Q: The target is a thiol oxidase from a viral metagenome, possibly just one domain of it: MPCACKHNEPEYPVTDNWGPSLWKILHALAEKGGKVVIPSFRDDEKRQWILLIEIMPKMIPCENCREHALQWILRHPIKAIKDIGPNEMYEWITTWVYEFHEDVNRRTGKPSFDKALLSQVYGQVDINTVYKEMKPFIETAIRLSGITLFPWQKWTNYLRMLSSLYGL

The starting binder is a nanobody, numbered sequentially along its chain: QVKLEESGGGLVQAGGSLRLSCAASGRTDILYLMGWFRQTPGKERELVAAITLNNGATHYADSVKGRFTISRDNAKSTVYLQMNSLKPEDTAVYYCAAFELKKEQWYWGPGTQVTVSS

The two are predicted to dock like this:
């Protein structure tokens, strides 16, 4: 029997639905920075970080959040990662993600997060579980035409590729 | 809602010891990490020690390593800070803090004064 409620649309997602999940994924990946499972993966690691970060704004459901992320990336190019040595990778990428998150915290009136706690908080995060929590909110935004499907598919693929370089 | 309540502060002589306690109540199942911050007048709060509640992993500020020990009570939502070899520069208001990972939200206790005299 068909459901009588088939015409109710889900509410367009608010930033609190997906934002914390996105930060958890980015910080958890950054905690793996430089820790590729095979040393020959180091160039691919940098490439996947660049691809992941540069497509990310296009899959952000909130227009203001998307513009903020675009401006941050323009002023703090992720491509600078190409110029760092392998012993600097961990500190560089954890700092890049941290400073981005702190800029958002400052703009939104949220308290500063102590950088010394990054590893404690994000070092044990299960990225796949967090991705599964975020996914339905992003897909609702796509269904409601707030963003398009292709950037989400690309970001998902880059996330999977980068994660595999860390053995995840 | 999460509430944090500190106890164990007070006045102590340099070289002495104190043990701080922080009891969490309410929705404590959502907490990922608990810790201690301290603040002197005119300065920002600084991290002292933290413990991750699911696995017991710890972190210490450099200024307190080897002197302070953070621990938890497995049966209760309580964390402790054992402070040994206290110095006058340890004088501050000590705040218990807890972090909810899902919402990325901090909860704070009201603070307890620790004063270390020469």

Which part of the target is involved?

A: The site includes helical residues such as Pro20, Trp23, Lys24, His101, Leu117, Gln120, Val121 and Tyr122, and a loop from Lys110 to Asp114. The starting nanobody, our first incumbent, has no reliable placement on the target. All structures and outcomes here are model predictions, and experiments might disagree.

Q: What does Leu33Pro + Thr58Ile do to the binder?

A: The modelled interaction gets weaker. Proline restricts the CDR1 backbone and isoleucine removes a CDR2 hydroxyl, but neither design docks reliably, so contacts cannot explain the loss.

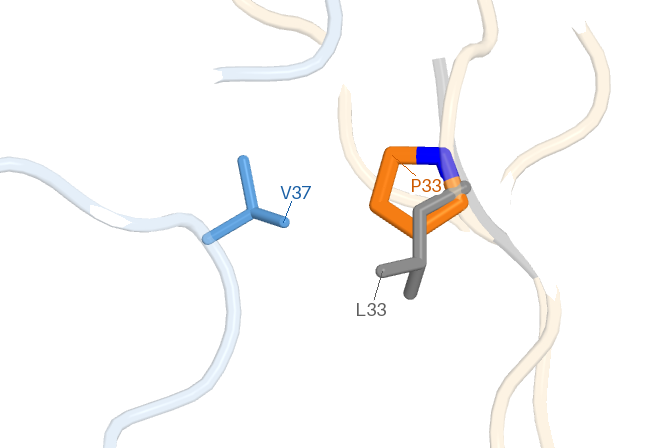
Leu33Pro near target Val37, old binder overlaid on the new pose, with old side chains gray, new ones orange and target residues blue. Each close-up shows one of several predicted models, with close polar atoms joined by dashes; a bond that most other predictions lack is treated as absent in the text.

Q: And Phe99Lys + Leu101Arg in CDR3?

A: Computed binding goes down. Two hydrophobic side chains become positively charged, possibly costing nonpolar surface, and the pose stays uncertain.

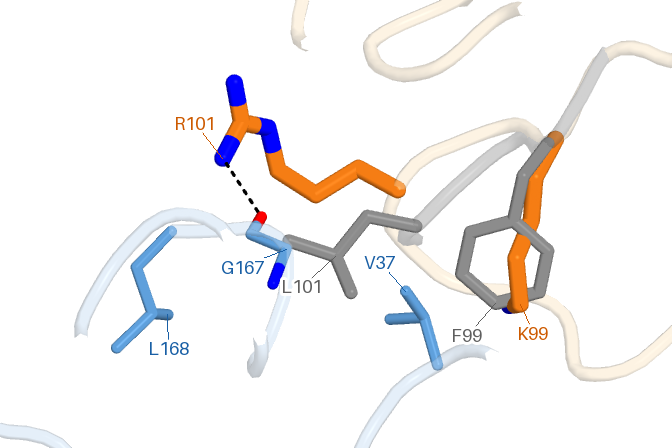
Phe99Lys + Leu101Arg, overlaid, with target Val37, Gly167 and Leu168.

Q: How about Thr52Ile + Phe99Trp?

A: The calculation disfavors it. CDR2 loses a hydrogen-bonding group and CDR3 gains a larger ring, with no dependable contacts to interpret.

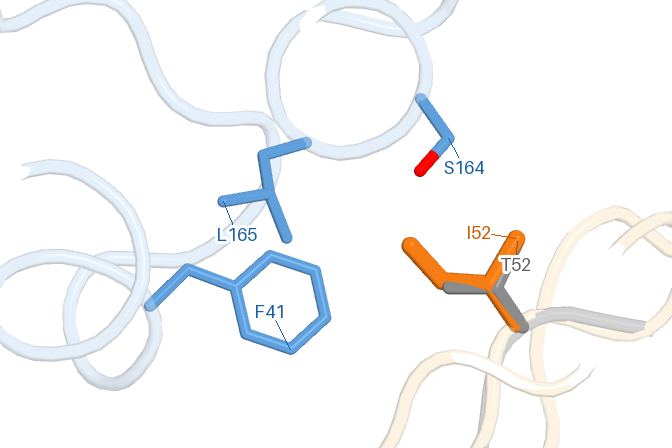
Thr52Ile, overlaid, with target Phe41, Ser164 and Leu165.

Q: Leu33Gln + Phe99Gln?

A: The predicted effect is negative. Polar amides replace hydrophobic groups in CDR1 and CDR3, and the binder still finds no settled position.

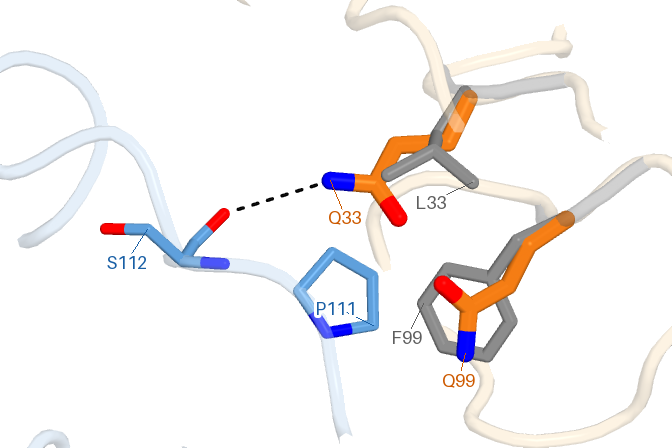
Leu33Gln + Phe99Gln, overlaid, with target Pro111 and Ser112.

Q: What happens with Tyr32Ser + Ala57Tyr?

A: The modelled interface deteriorates. An aromatic ring leaves CDR1 and another appears in CDR2, but the placement is too doubtful to show why that hurts.

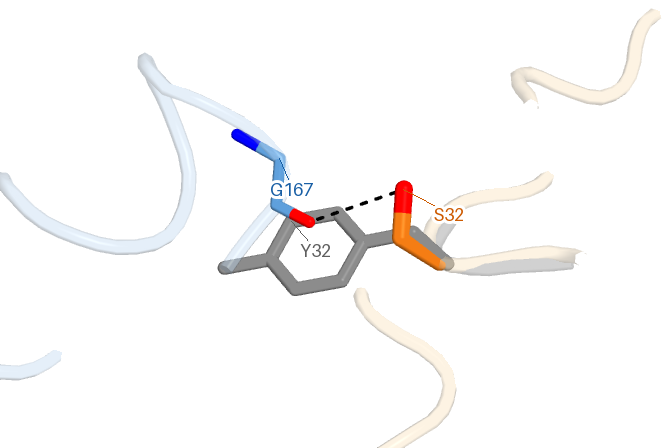
Tyr32Ser, overlaid, with target Gly167.

Q: And Leu33Phe + Leu101Phe?

A: This design is disfavored by the calculation. Both positions stay hydrophobic, so size or shape may matter, though no trustworthy pose confirms it.

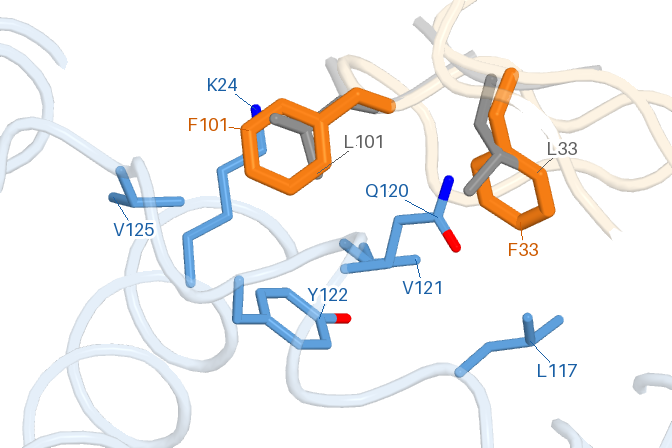
Leu33Phe + Leu101Phe with target Lys24, Leu117, Val121 and Tyr122.

Q: What of Ile51Thr + Asn55Thr, both in CDR2?

A: Computed binding drops. One position becomes more polar and the other trades an amide for a branched alcohol; the docking remains unresolved.

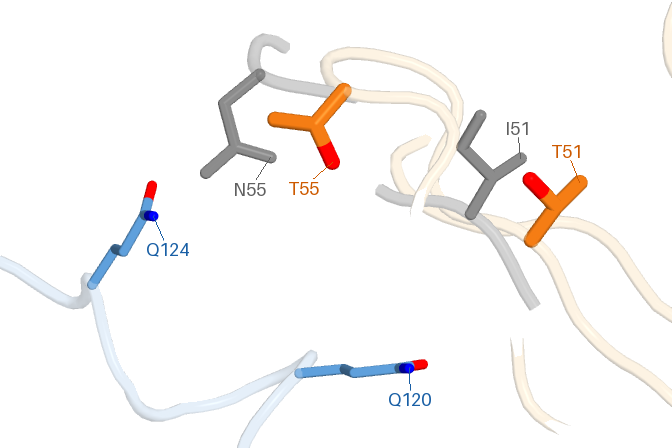
Ile51Thr + Asn55Thr with target Gln120 and Gln124.

Q: Leu33Val + Glu104Asp?

A: The modelled interaction weakens. Each side chain, one in CDR1 and one in CDR3, shortens by a carbon while keeping its character. No reliable contacts point to either as the cause.

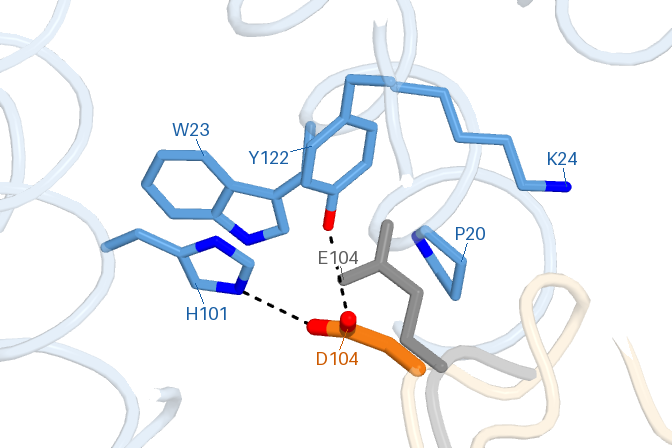
Glu104Asp with target Pro20, Trp23, Lys24 and His101.

Q: Suppose the pair is Ala50Arg + Glu104Asp?

A: Its predicted effect is negative. A long, charged arginine could crowd the base of CDR2, but without a firm pose that is a guess.

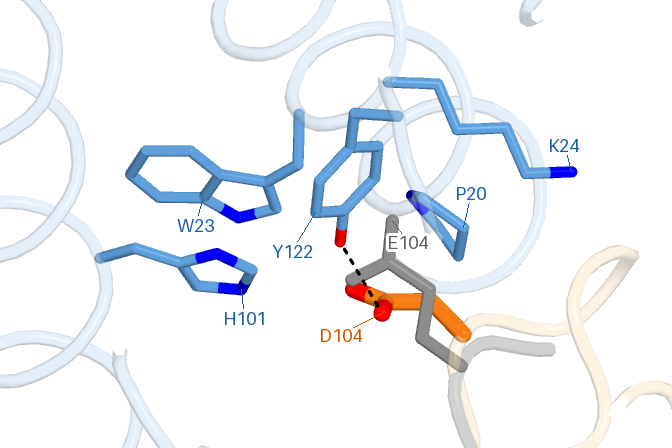
Glu104Asp with target Pro20, Trp23, His101 and Tyr122.

Q: How does Asn55Val + Phe99Val fare?

A: Computed binding falls. Valine replaces a CDR2 amide and a CDR3 ring, and the binder's location is still unclear.

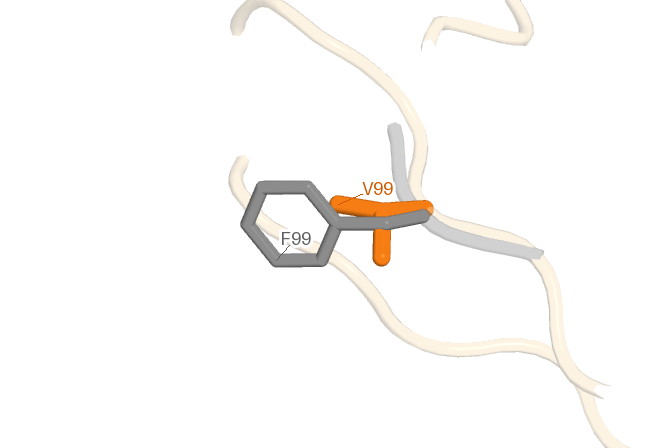
Phe99Val, overlaid, with no target residue close enough to draw.

Q: Tyr32Lys + Phe99Arg?

A: The calculation disfavors this pair. Flexible cations replace aromatics in CDR1 and CDR3 without establishing any dependable salt bridge.

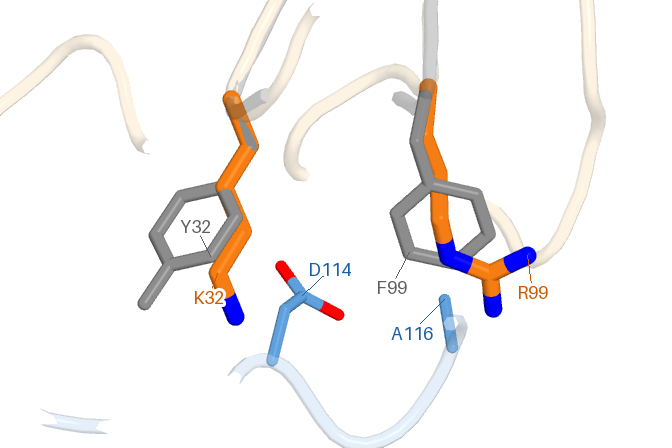
Tyr32Lys + Phe99Arg, overlaid, with target Asp114 and Ala116.

Q: And Phe99Arg + Glu104Asp?

A: The modelled interface deteriorates, with no secure placement. Every design replacing binder Phe99 so far has lost ground, hinting that its ring is useful, although a second substitution is always present.

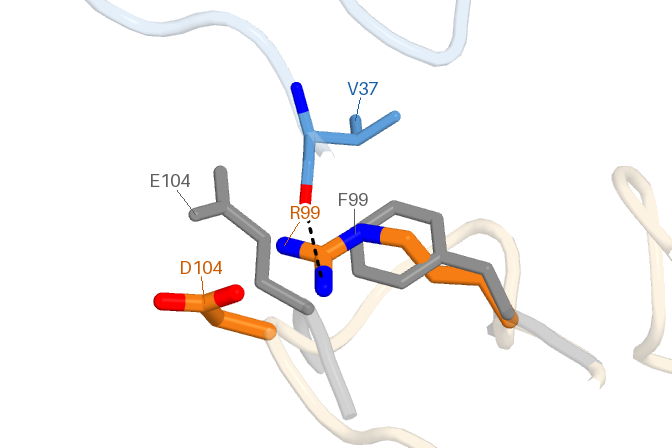
Phe99Arg + Glu104Asp, overlaid, with target Val37.

Q: What about Leu101Glu + Trp106Thr?

A: The modelled interaction gets weaker. CDR3 gives up two large hydrophobic groups, plausibly leaving less to pack with, though the pose remains ambiguous.

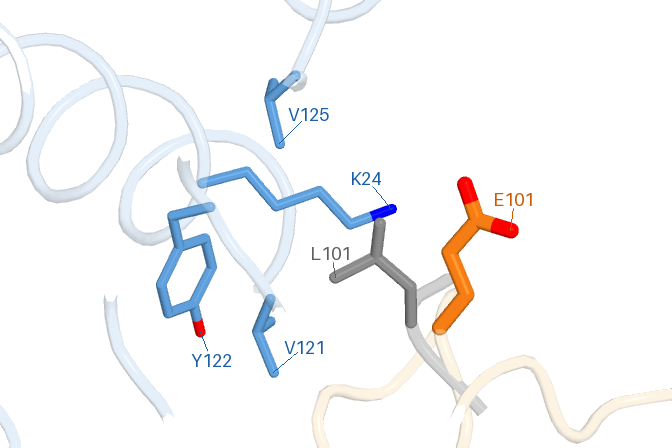
Leu101Glu with target Lys24, Val121 and Tyr122.

Q: Tyr32Lys + Thr52Gly?

A: Computed binding goes down. CDR1 gains a charge and CDR2 loses a side chain, with no credible contacts to account for the result.

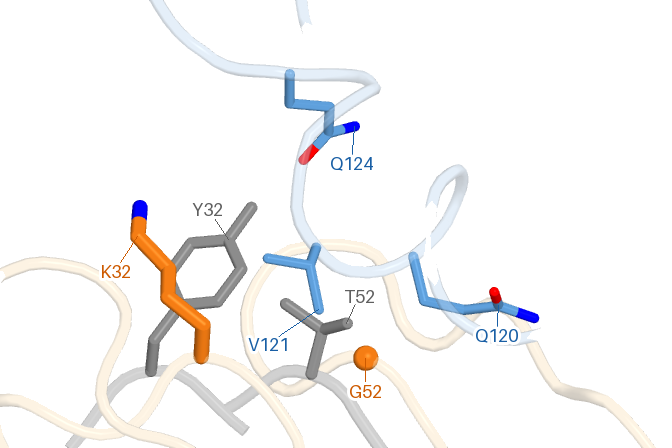
Tyr32Lys + Thr52Gly with target Gln120, Val121 and Gln124.

Q: What does Tyr32Asn + Lys103Arg do?

A: The predicted effect is positive, and this design becomes the incumbent. The binder now takes a definable position, yet neither Asn32 in CDR1 nor Arg103 in CDR3 touches the target consistently. Direct contacts therefore don't explain the gain. An effect on loop shape is possible, and either substitution could be responsible.

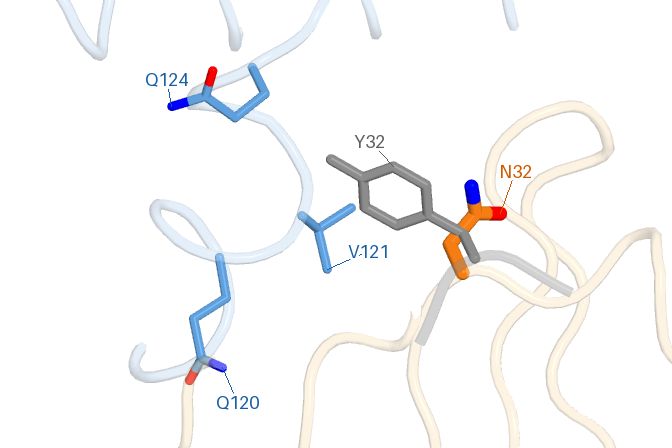
Tyr32Asn with target Gln120, Val121 and Gln124.

Q: On that incumbent, what about Lys102Asn + Glu104Asp in CDR3?

A: The modelled interaction gets much stronger, and both substitutions are carried forward. Binder Lys102 only grazes target Pro20 and Lys24, whereas Asn102 hydrogen-bonds to Lys24. A neutral amide plausibly suits that spot better than a second positive charge.

Binder Glu104 packs against target Pro20 and Trp23 and hydrogen-bonds to His101. Asp104 loses the Trp23 contact but keeps the other two, and adds a salt bridge and a backbone hydrogen bond with target Lys110. The shorter acid may be better positioned here. However, Glu104Asp also appears in three disfavored designs, so any benefit seems to depend on context, and neither substitution can take sole credit.

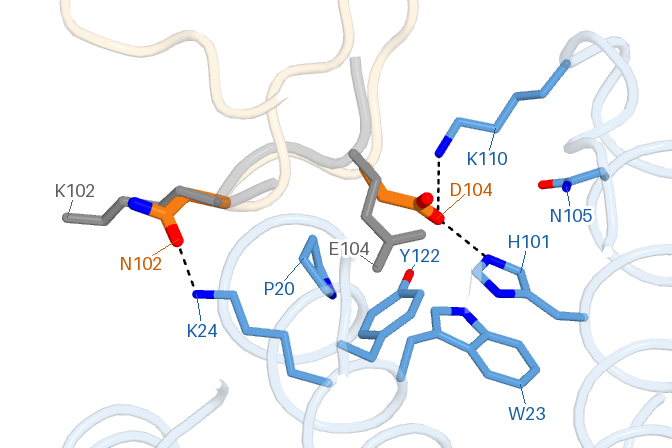
Lys102Asn + Glu104Asp with target Pro20, Trp23, Lys24, His101 and Lys110.

Q: And adding Asn32Phe + Ile51Val?

A: Computed binding goes up, making this the incumbent. In CDR1, Asn32 has no lasting contact, while Phe32 rests against target Val121, a natural partner for a nonpolar ring. In CDR2, Ile51 likewise has no lasting contact, and Val51 just brushes target Gln120. The new packing is the likelier contributor, but the two are not separated. Nor is a ring alone enough, since the unplaced starting design has tyrosine there.

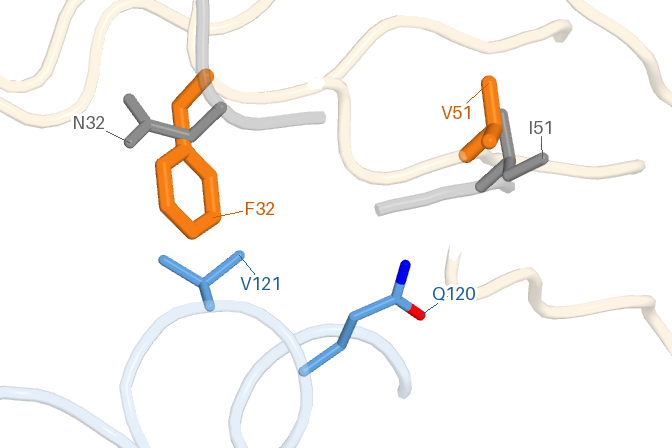
Asn32Phe + Ile51Val with target Gln120 and Val121.

Q: Which design is best overall?

A: The one carrying Tyr32Phe + Ile51Val + Lys102Asn + Lys103Arg + Glu104Asp relative to the start. Its computed binding is far stronger, with moderate confidence in the interface.

Its sequence is: QVKLEESGGGLVQAGGSLRLSCAASGRTDILFLMGWFRQTPGKERELVAAVTLNNGATHYADSVKGRFTISRDNAKSTVYLQMNSLKPEDTAVYYCAAFELNRDQWYWGPGTQVTVSS

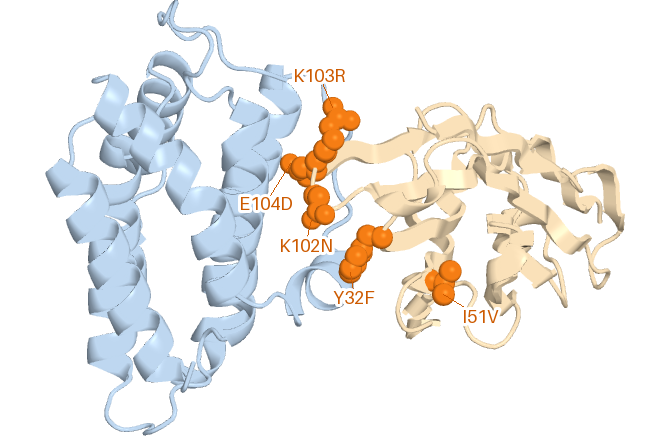
The whole final complex, target pale blue and binder pale orange, with side chains that differ from the start as orange spheres.

Q: What does this target want from a binder?

A: The predictions favor a hydrophobic core with polar contacts around it. Binder Phe32, Phe99 and Leu101 gather on target Val121, with Leu101 also reaching Lys24 and Tyr122. Binder Leu33, His59, Trp106 and framework Leu47 cover target Leu117, while Phe99 and Trp106 meet Phe113.

For the polar contacts, they favor a neutral amide at binder position 102 facing target Lys24, and a short acid at 104 engaging target His101 and Lys110. Binder Thr52 hydrogen-bonds to target Gln120, and Ala57 makes a backbone hydrogen bond with the same residue.

They argue against a lysine at binder position 102, against charged, polar or resized replacements at 33, 99 and 101, and against losing Thr52 or Trp106. These cautions are tentative, because all come from paired substitutions, mostly in designs with no reliable pose.